An acidic, exposed protein surface poses a hard problem: its carboxylates and backbone groups are already well served by water, so a binder must repay the cost of displacing that water. Our target, adenosylcobinamide kinase from Bacillota, presents such a site across its helices and loops.

Target sequence: MRFVIGGADSGKRDFVRENYGIDEILMADYDSVLTAKAVYGFHIFIKKLMADGKDIVAVIDEISEENHDITIISTEIGYGVVPMDKGDREWRETVGRTCCYIAKKADEVVRVVCGVGNRIK

Starting minibinder, 69 residues: MRSLEELFNMYVNFYNRRKAKAASGEITADEAEERIVSRRKLILRQTQVHHGPEAAYEMNAELKKRGMA

Co-folded model of the target and the binder:
């Protein structure tokens, strides 16, 4: 499992296409995370999992078991500024914890800044 | 996109894992079958979307020959 992170509009999807030879990157949803070579917007999929009351750890474990060579692309949620409402705070915190869990399971973690990938694991 | 071979192997591996879990008593045979039917629908839908309806039909026919459908 490969994990690719970076700020919004950092060029993550183009980096994945160019460096891993992946031609199709699907928006993360319940089906695409189990079948696709690469998914984007995983931070938004986490918001859907929270809204649906899903066990996020169990979902990540299933992805790892059933689609072990997936590339997961997620936007890094900012630090240092508390969101104005409780729901956004919960989402940001959950994305942070989930990204830490994914990074532990992944074989490779890359951070993309201005279209340039830096392997941090 | 996933190739036909990749999609086929993803289902076969899932099928075998669920059958093994049922055999060990980790899940019931009914639970395994429910998950297998659901996963087969997902894989065949993805095959149809990416490779066309004839490819999905042929994949399902091969799964039936193997007793996995």
């Amino acid at each position: 499992m490969r994990f690719v992170i970076g700020g919004a509009d950092s060029g993550k999807r183009d980096f994945v296409r160019e460096n891993y030879g992946i031609d199709e990157i699907l928006m993360a949803d319940y089906d695409s995370v189990l079948t696709a070579k690469a998914v984007y917007g995983f931070h938004i999929f986490i918001k859907k999992l929270m809204a649906d009351g899903k066990d996020i750890v169990a979902v990540i474990d299933e992805i790892s078991e059933e689609n072990h060579d997936i590339t997961i692309i997620s936007t890094e949620i900012g630090y240092g500024v508390v969101p104005m409402d409780k729901g956004d705070r919960e989402w940001r915190e959950t994305v942070g914890r989930t990204c830490c869990y994914i990074a532990k399971k992944a074989d490779e973690v890359v951070r993309v800044v201005c279209g340039v990938g830096n392997r941090i694991k | 996109m996933r190739s036909l071979e990749e999609l086929f192997n993803m289902y076969v591996n899932f099928y075998n894992r669920r059958k093994a879990k049922a055999a060990s008593g980790e899940i019931t045979a009914d639970e395994a079958e429910e998950r297998i039917v659901s996963r087969r629908k997902l894989i065949l839908r993805q095959t149809q979307v990416h490779h066309g309806p004839e490819a999905a039909y042929e994949m399902n026919a091969e799964l039936k020959k193997r007793g996995m459908a």

All structures and outcomes here are computed predictions, untested by experiment.

At the start, the binder's N-terminal loop sets Met1 beside target Asp23 and Arg2 beside target Asp69. Helix 1 faces target Glu65, Glu66 and Asn67, while helix 2 lies across target Asp31, Leu34 and Thr35. Each candidate is made from, and compared with, the best design so far, which we call the working design.

## Candidate 1

Following Met1Lys/Arg2Gly/Ile43Val, the complex shows greatly impaired predicted binding. Binder Arg2 normally hydrogen-bonds to target Asn67 and the backbone of Thr35 and Ala36, rests against Lys37 and forms a salt bridge with Asp69. Glycine has no side chain for this work, a plausible cause, though the variant cannot be placed reliably. We keep the starting design.

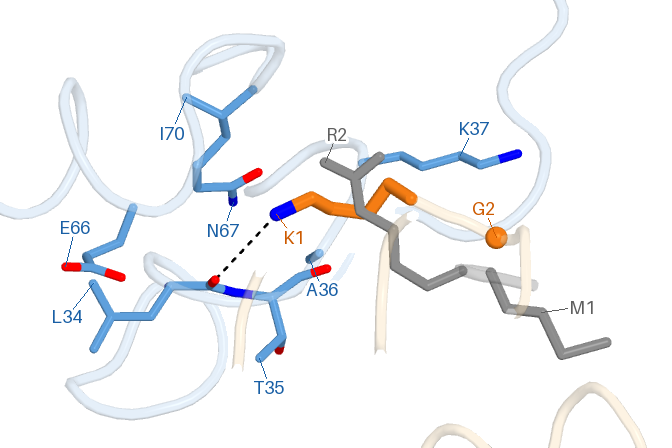
Arg2Gly and Met1Lys near target Thr35, Lys37 and Asn67, with old side chains gray, new ones orange and target residues blue. The close-ups each come from a single predicted structure, whose polar contacts are dashed; only those that persist from model to model count as bonds in the text.

## Candidate 2

When you put Met1Gln/Arg17Glu into the binder, predicted affinity falls sharply. No dependable pose emerges. Binder Met1 bonds to target Asp23 through its backbone, which glutamine could also do. The charge reversal is more suspect: binder Arg17 pairs with target Glu66, which glutamate should repel.

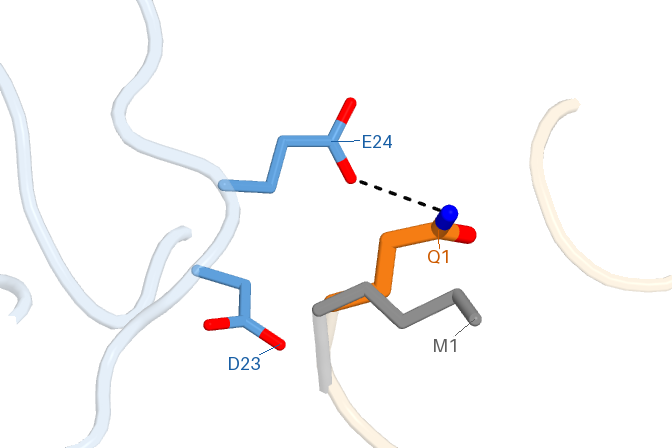
Met1Gln beside target Asp23 and Glu24.

## Candidate 3

In the Met10His/Arg39Phe/Arg45Lys variant, modelled recognition of the target is poorer than in the working design. The pose is uncertain, so we reason from the old contacts. Binder Met10 lies against target Thr35 and Asn67, Arg39 pairs with target Glu62 and Glu66, and Arg45 with target Asp31. Lysine preserves a charge, but phenylalanine cannot form salt bridges.

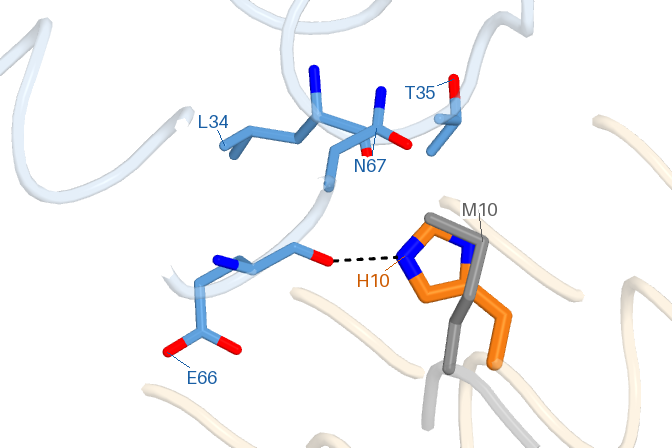
Met10His among target Leu34, Thr35, Glu66 and Asn67.

## Candidate 4

One would expect the Phe14Ala/Lys21Arg variant to bind more tightly than the working design. Alanine removes a ring that sat against target Glu66, and Arg21 forms a salt bridge with target Glu65, which lysine only grazed. Binder Arg39 also trades its pairing with target Glu62 for hydrogen bonds to the backbone of target Leu34 and Glu66. Extra room and arginine's longer reach may both help. This becomes the working design.

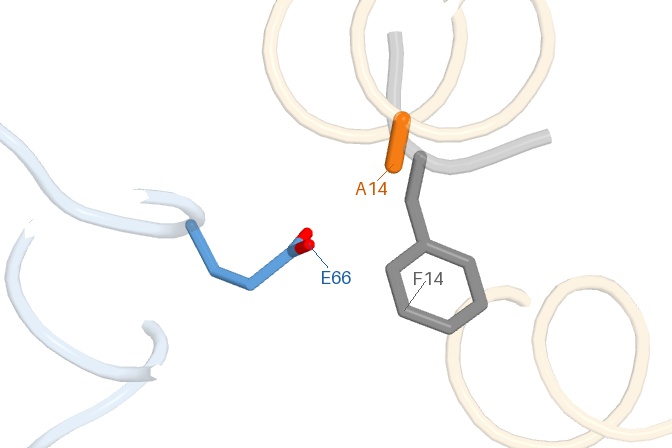
Phe14Ala next to target Glu66.

## Candidate 5

Note that Arg39Phe/Leu42Ala weakens predicted affinity. Phe39 touches target Leu34 and Glu66 but cannot reproduce arginine's hydrogen bonds or salt bridge. Ala42 keeps contact with target Asp31 while losing Leu34 and Thr35. A new pairing of binder Arg18 with target Glu62 apparently does not compensate.

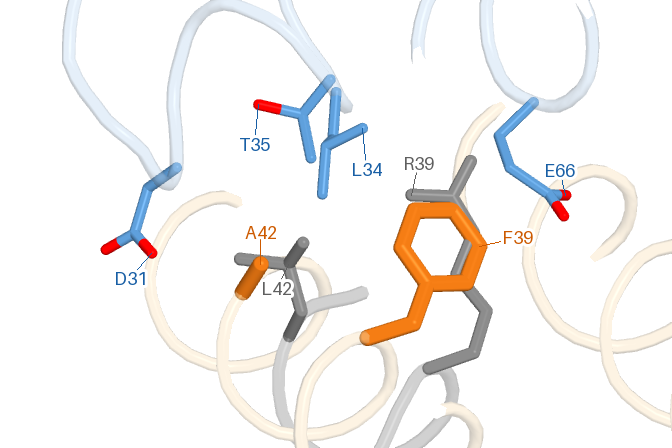
Arg39Phe and Leu42Ala with target Asp31, Leu34, Thr35 and Glu66.

## Candidate 6

Following Arg2His/Arg45Lys, computed binding is severely impaired, and the binder finds no convincing position. Histidine is shorter than arginine and mostly neutral, so it probably cannot maintain the salt bridge to target Asp69. Lys45 could in principle still pair with target Asp31.

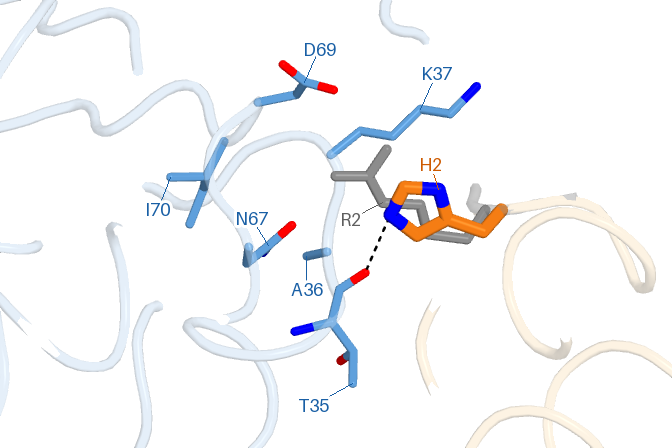
Arg2His near target Thr35, Lys37, Asn67 and Asp69.

## Candidate 7

When you put Arg18Asn/Gln46Ala/His50Gln into the binder, predicted affinity rises. Yet Asn18 gives up salt bridges to target Glu65 and Glu66, Ala46 simply keeps the contact with target Thr35, and Gln50 loses a glancing touch on target Glu24. The contacts do not explain the gain, but they show that a salt bridge can be dispensable. All three replacements are carried forward.

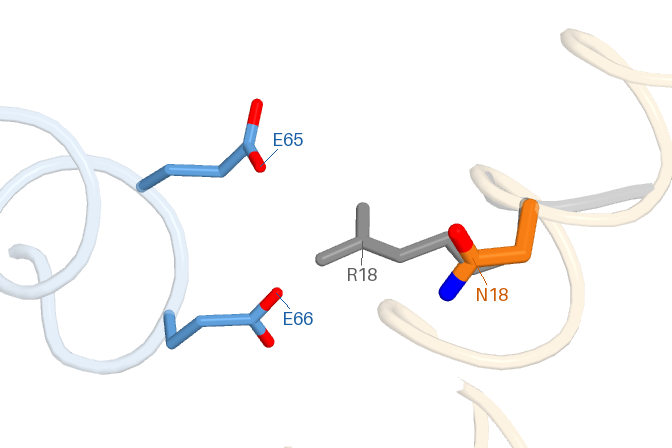
Arg18Asn opposite target Glu65 and Glu66.

## Candidate 8

In the Met1Gln/Arg2Pro variant, predicted recognition is far poorer, with no trustworthy pose. In the working design, Met1 touches target Glu24 as well as bonding to Asp23, and Arg2 links target Thr35, Asn67 and Asp69. Proline lacks hydrogen-bond donors and restricts the backbone, so it may disturb the whole binder loop.

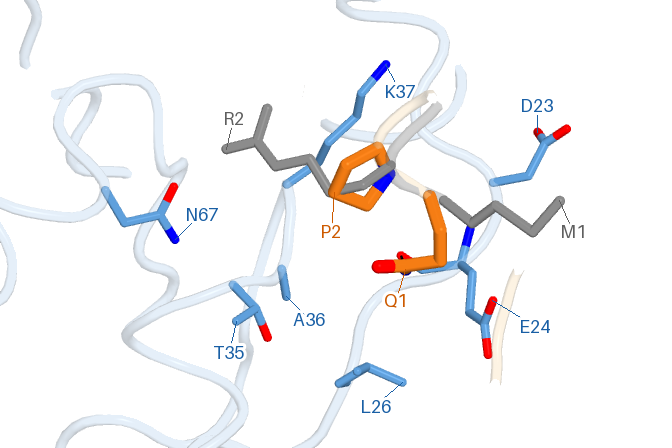
Arg2Pro and Met1Gln with target Asp23, Glu24, Thr35 and Asn67.

## Candidate 9

One would expect the Arg17Tyr/Arg45Ala variant to bind more weakly. Tyr17 leans on target Glu62 and Glu65, whereas arginine made salt bridges to Glu65 and Glu66. Ala45 no longer reaches target Asp31, and binder Arg21 switches from target Glu65 to Glu62. Aromatic packing seems a poor exchange for the lost charge pairing.

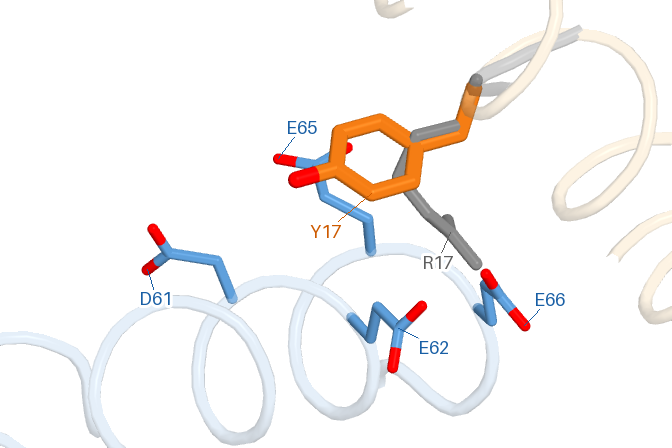
Arg17Tyr near target Glu62, Glu65 and Glu66, with the old binder laid onto the new pose.

## Candidate 10

Note that Arg2Leu/Arg17His/Arg45Lys greatly weakens computed affinity. The pose is unresolved. These binder arginines serve separate acidic spots on the target: Asp69, the Glu65 and Glu66 pair, and Asp31. Leucine can mimic arginine's hydrocarbon stem but not its charged tip, and only lysine reliably stays positive.

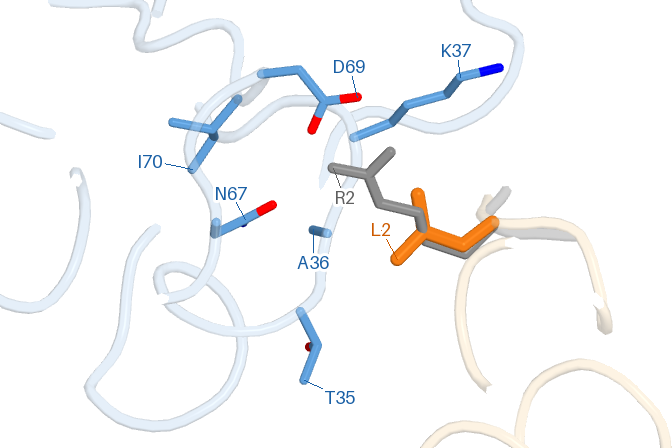
Arg2Leu near target Lys37, Asn67 and Asp69, with the variant laid onto the earlier design's pose.

## Candidate 11

Following Arg2Glu/Arg21Thr/Gln50Ala, the complex shows much poorer modelled binding and no settled arrangement. Glu2 would bring negative charge toward target Asp69, and Thr21 cannot form a salt bridge with target Glu65. Binder Gln50 has no lasting contact to lose, making it the least likely cause.

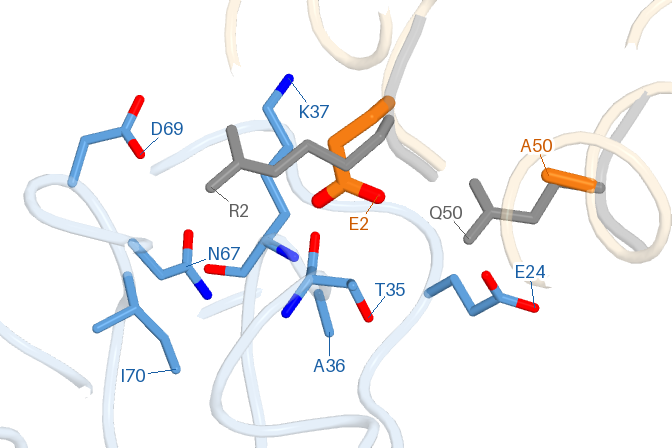
Arg2Glu and Gln50Ala with target Glu24, Lys37 and Asp69, the variant superimposed on the earlier design's pose.

## Candidate 12

When you put Ala23Glu/Leu42Val into the binder, predicted affinity rises. Binder position 23 makes no stable target contact before or after. Val42 retains target Leu34 while giving up leucine's contacts with Asp31 and Thr35. A compact hydrophobe may fit better between these polar neighbours, or Glu23 may act indirectly; the contacts cannot decide. Both replacements enter the working design.

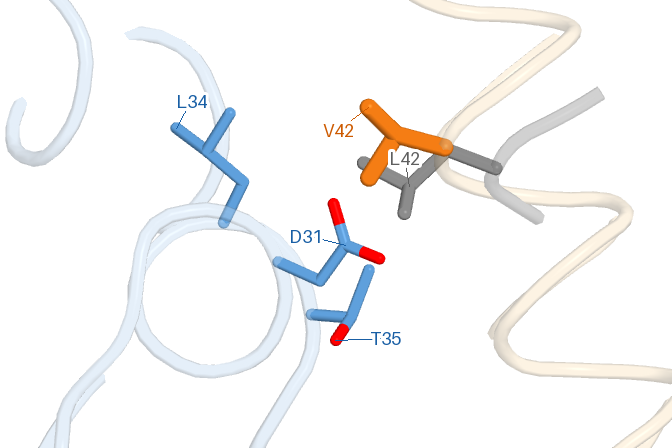
Leu42Val against target Asp31, Leu34 and Thr35.

## Candidate 13

In the Arg2Glu/Val42Ala variant, computed recognition is far poorer than in the working design. Without a credible pose we can only infer why: glutamate again threatens to repel target Asp69, and alanine may be too short to reach target Leu34, as in candidate 5.

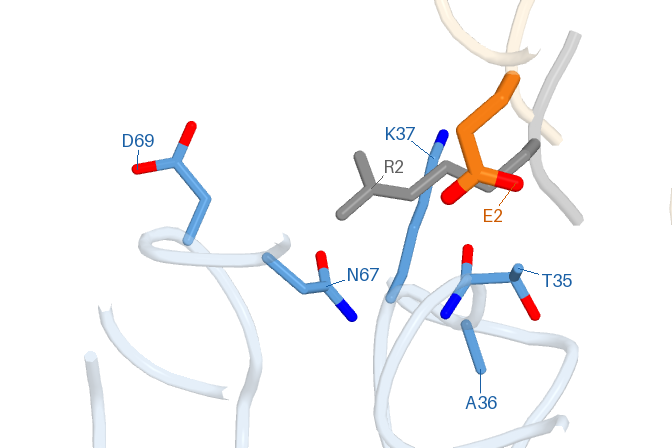
Arg2Glu beside target Thr35, Lys37, Asn67 and Asp69.

## Candidate 14

One would expect the Arg2Gln/Met10Asp/Arg21Lys variant to bind much more weakly. Its placement is uncertain. Glutamine can donate hydrogen bonds but offers target Asp69 no charge. Asp10 puts a carboxylate where methionine covered target Thr35 and Asn67, and Lys21 restores a residue that scarcely reached target Glu65.

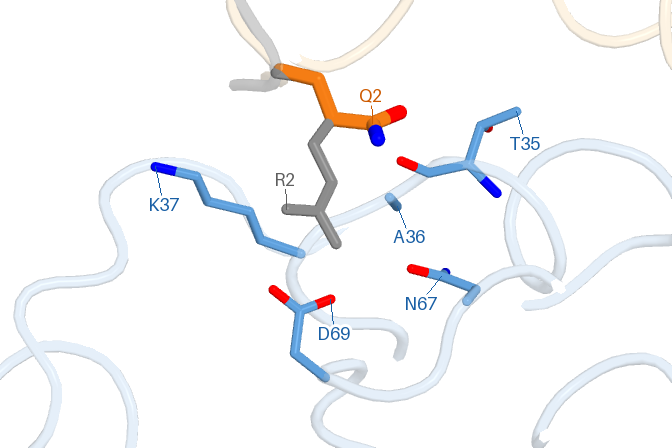
Arg2Gln near target Thr35, Asn67 and Asp69, with the variant overlaid on the earlier design's pose.

## Candidate 15

Note that Arg2Pro/Arg17Thr sharply lowers predicted affinity, leaving no well-defined complex. The replacements remove the charges that pair with target Asp69, Glu65 and Glu66, probably loosening the binder's loop and helix 1 together.

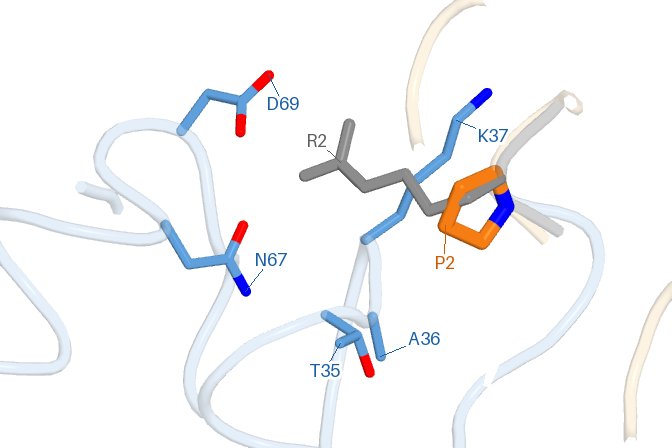
Arg2Pro near target Lys37, Asn67 and Asp69, with the variant placed on the earlier design's pose.

## Candidate 16

Following Arg2Asn/Ile43His, modelled binding is greatly impaired. Here we have a pose to inspect. Asn2 still bonds to the backbone of target Thr35 and touches Lys37, but loses Ala36, Asn67 and Asp69. His43 settles against target Thr35, while binder Arg17 loses its salt bridge to target Glu66 and binder Arg39 its hydrogen bonds to the target backbone. Either replacement could drive this wider shift.

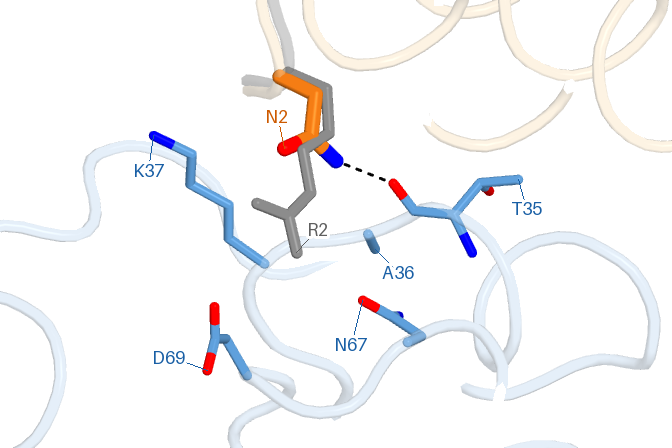
Arg2Asn with target Thr35, Lys37, Asn67 and Asp69.

## Candidate 17

When you put Met1Asn/Met10Tyr into the binder, predicted affinity drops steeply, and no reliable pose remains. Tyrosine's rigid ring may not fit where flexible methionine meets target Thr35 and Asn67. Asn1 might also unsettle the backbone hydrogen bond to target Asp23.

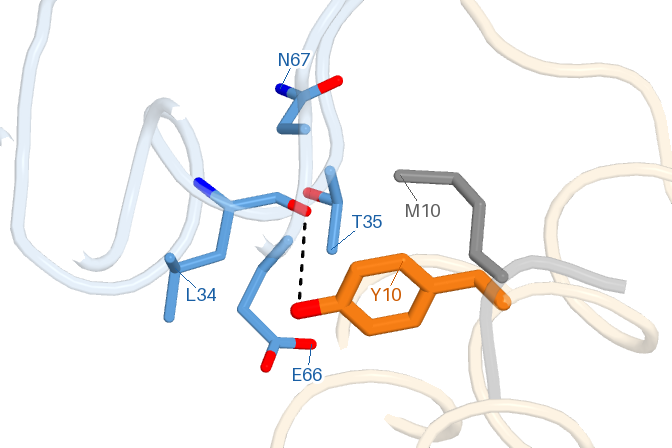
Met10Tyr among target Leu34, Thr35, Glu66 and Asn67.

## Candidate 18

In the Arg2Pro/Arg21Lys variant, predicted recognition is far poorer, and the binder's position is unclear. Proline cannot supply the polar network around target Asn67 and Asp69, while lysine, despite its charge, may hold target Glu65 less well. The working design stays as it is.

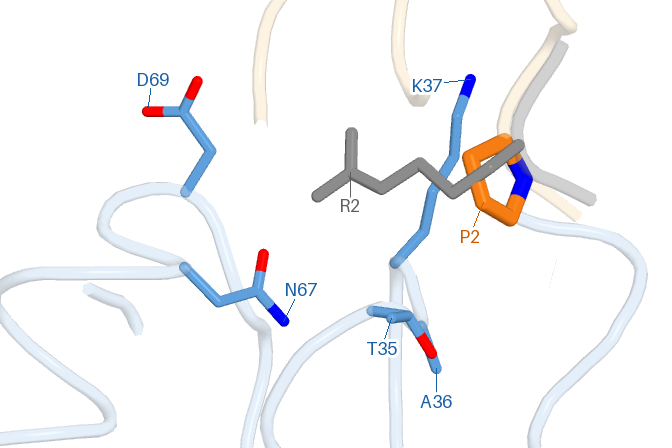
Arg2Pro beside target Thr35, Ala36, Lys37, Asn67 and Asp69.

## What the target asks of a binder

The best design overall is candidate 12, which carries Phe14Ala/Arg18Asn/Lys21Arg/Ala23Glu/Leu42Val/Gln46Ala/His50Gln. It is predicted to bind far better than the start, with a confidently modelled interface.

Final sequence: MRSLEELFNMYVNAYNRNKARAESGEITADEAEERIVSRRKVILRATQVQHGPEAAYEMNAELKKRGMA

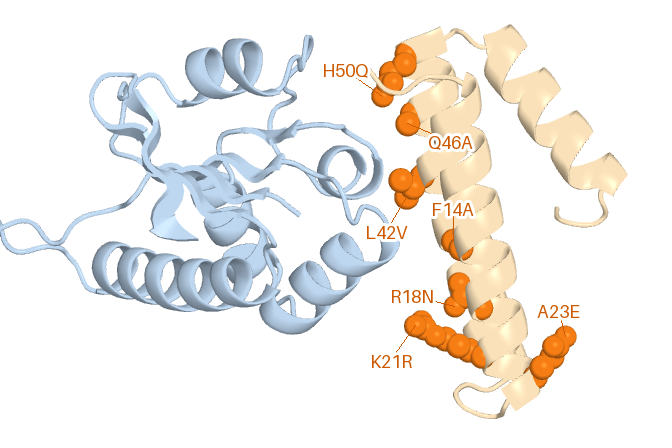
The final complex, with the target pale blue, the binder pale orange and side chains that differ from the start as orange spheres.

The predictions favor long, positive side chains that reach particular carboxylates. Binder Arg2 is the clearest case, joining target Asp69, Asn67 and the Thr35 backbone. Every candidate that replaces it fares far worse, although none changes it alone. On helix 1, Arg17 engages target Glu65 and Glu66, and Arg21 target Glu65. On helix 2, Arg39 engages target Glu66 and the Leu34 backbone, and Arg45 target Asp31.

Between these charges, the predictions favor modest nonpolar side chains: flexible Met10 against target Thr35 and Asn67, Val42 against target Leu34, Ala46 against target Thr35, and a small Ala14 near target Glu66. Binder Met1 adds a backbone hydrogen bond to target Asp23.

Since the replacements always come in groups, the warnings are inferences. The predictions disfavor acids at binder positions 2, 10 and 17, aromatic rings at 10, 17 and 39, alanine at 42, and exchanging the final interface arginines or Met1. Nor do they simply reward more salt bridges: the favored design does without Arg18, which suggests that where a charge sits matters more than the total.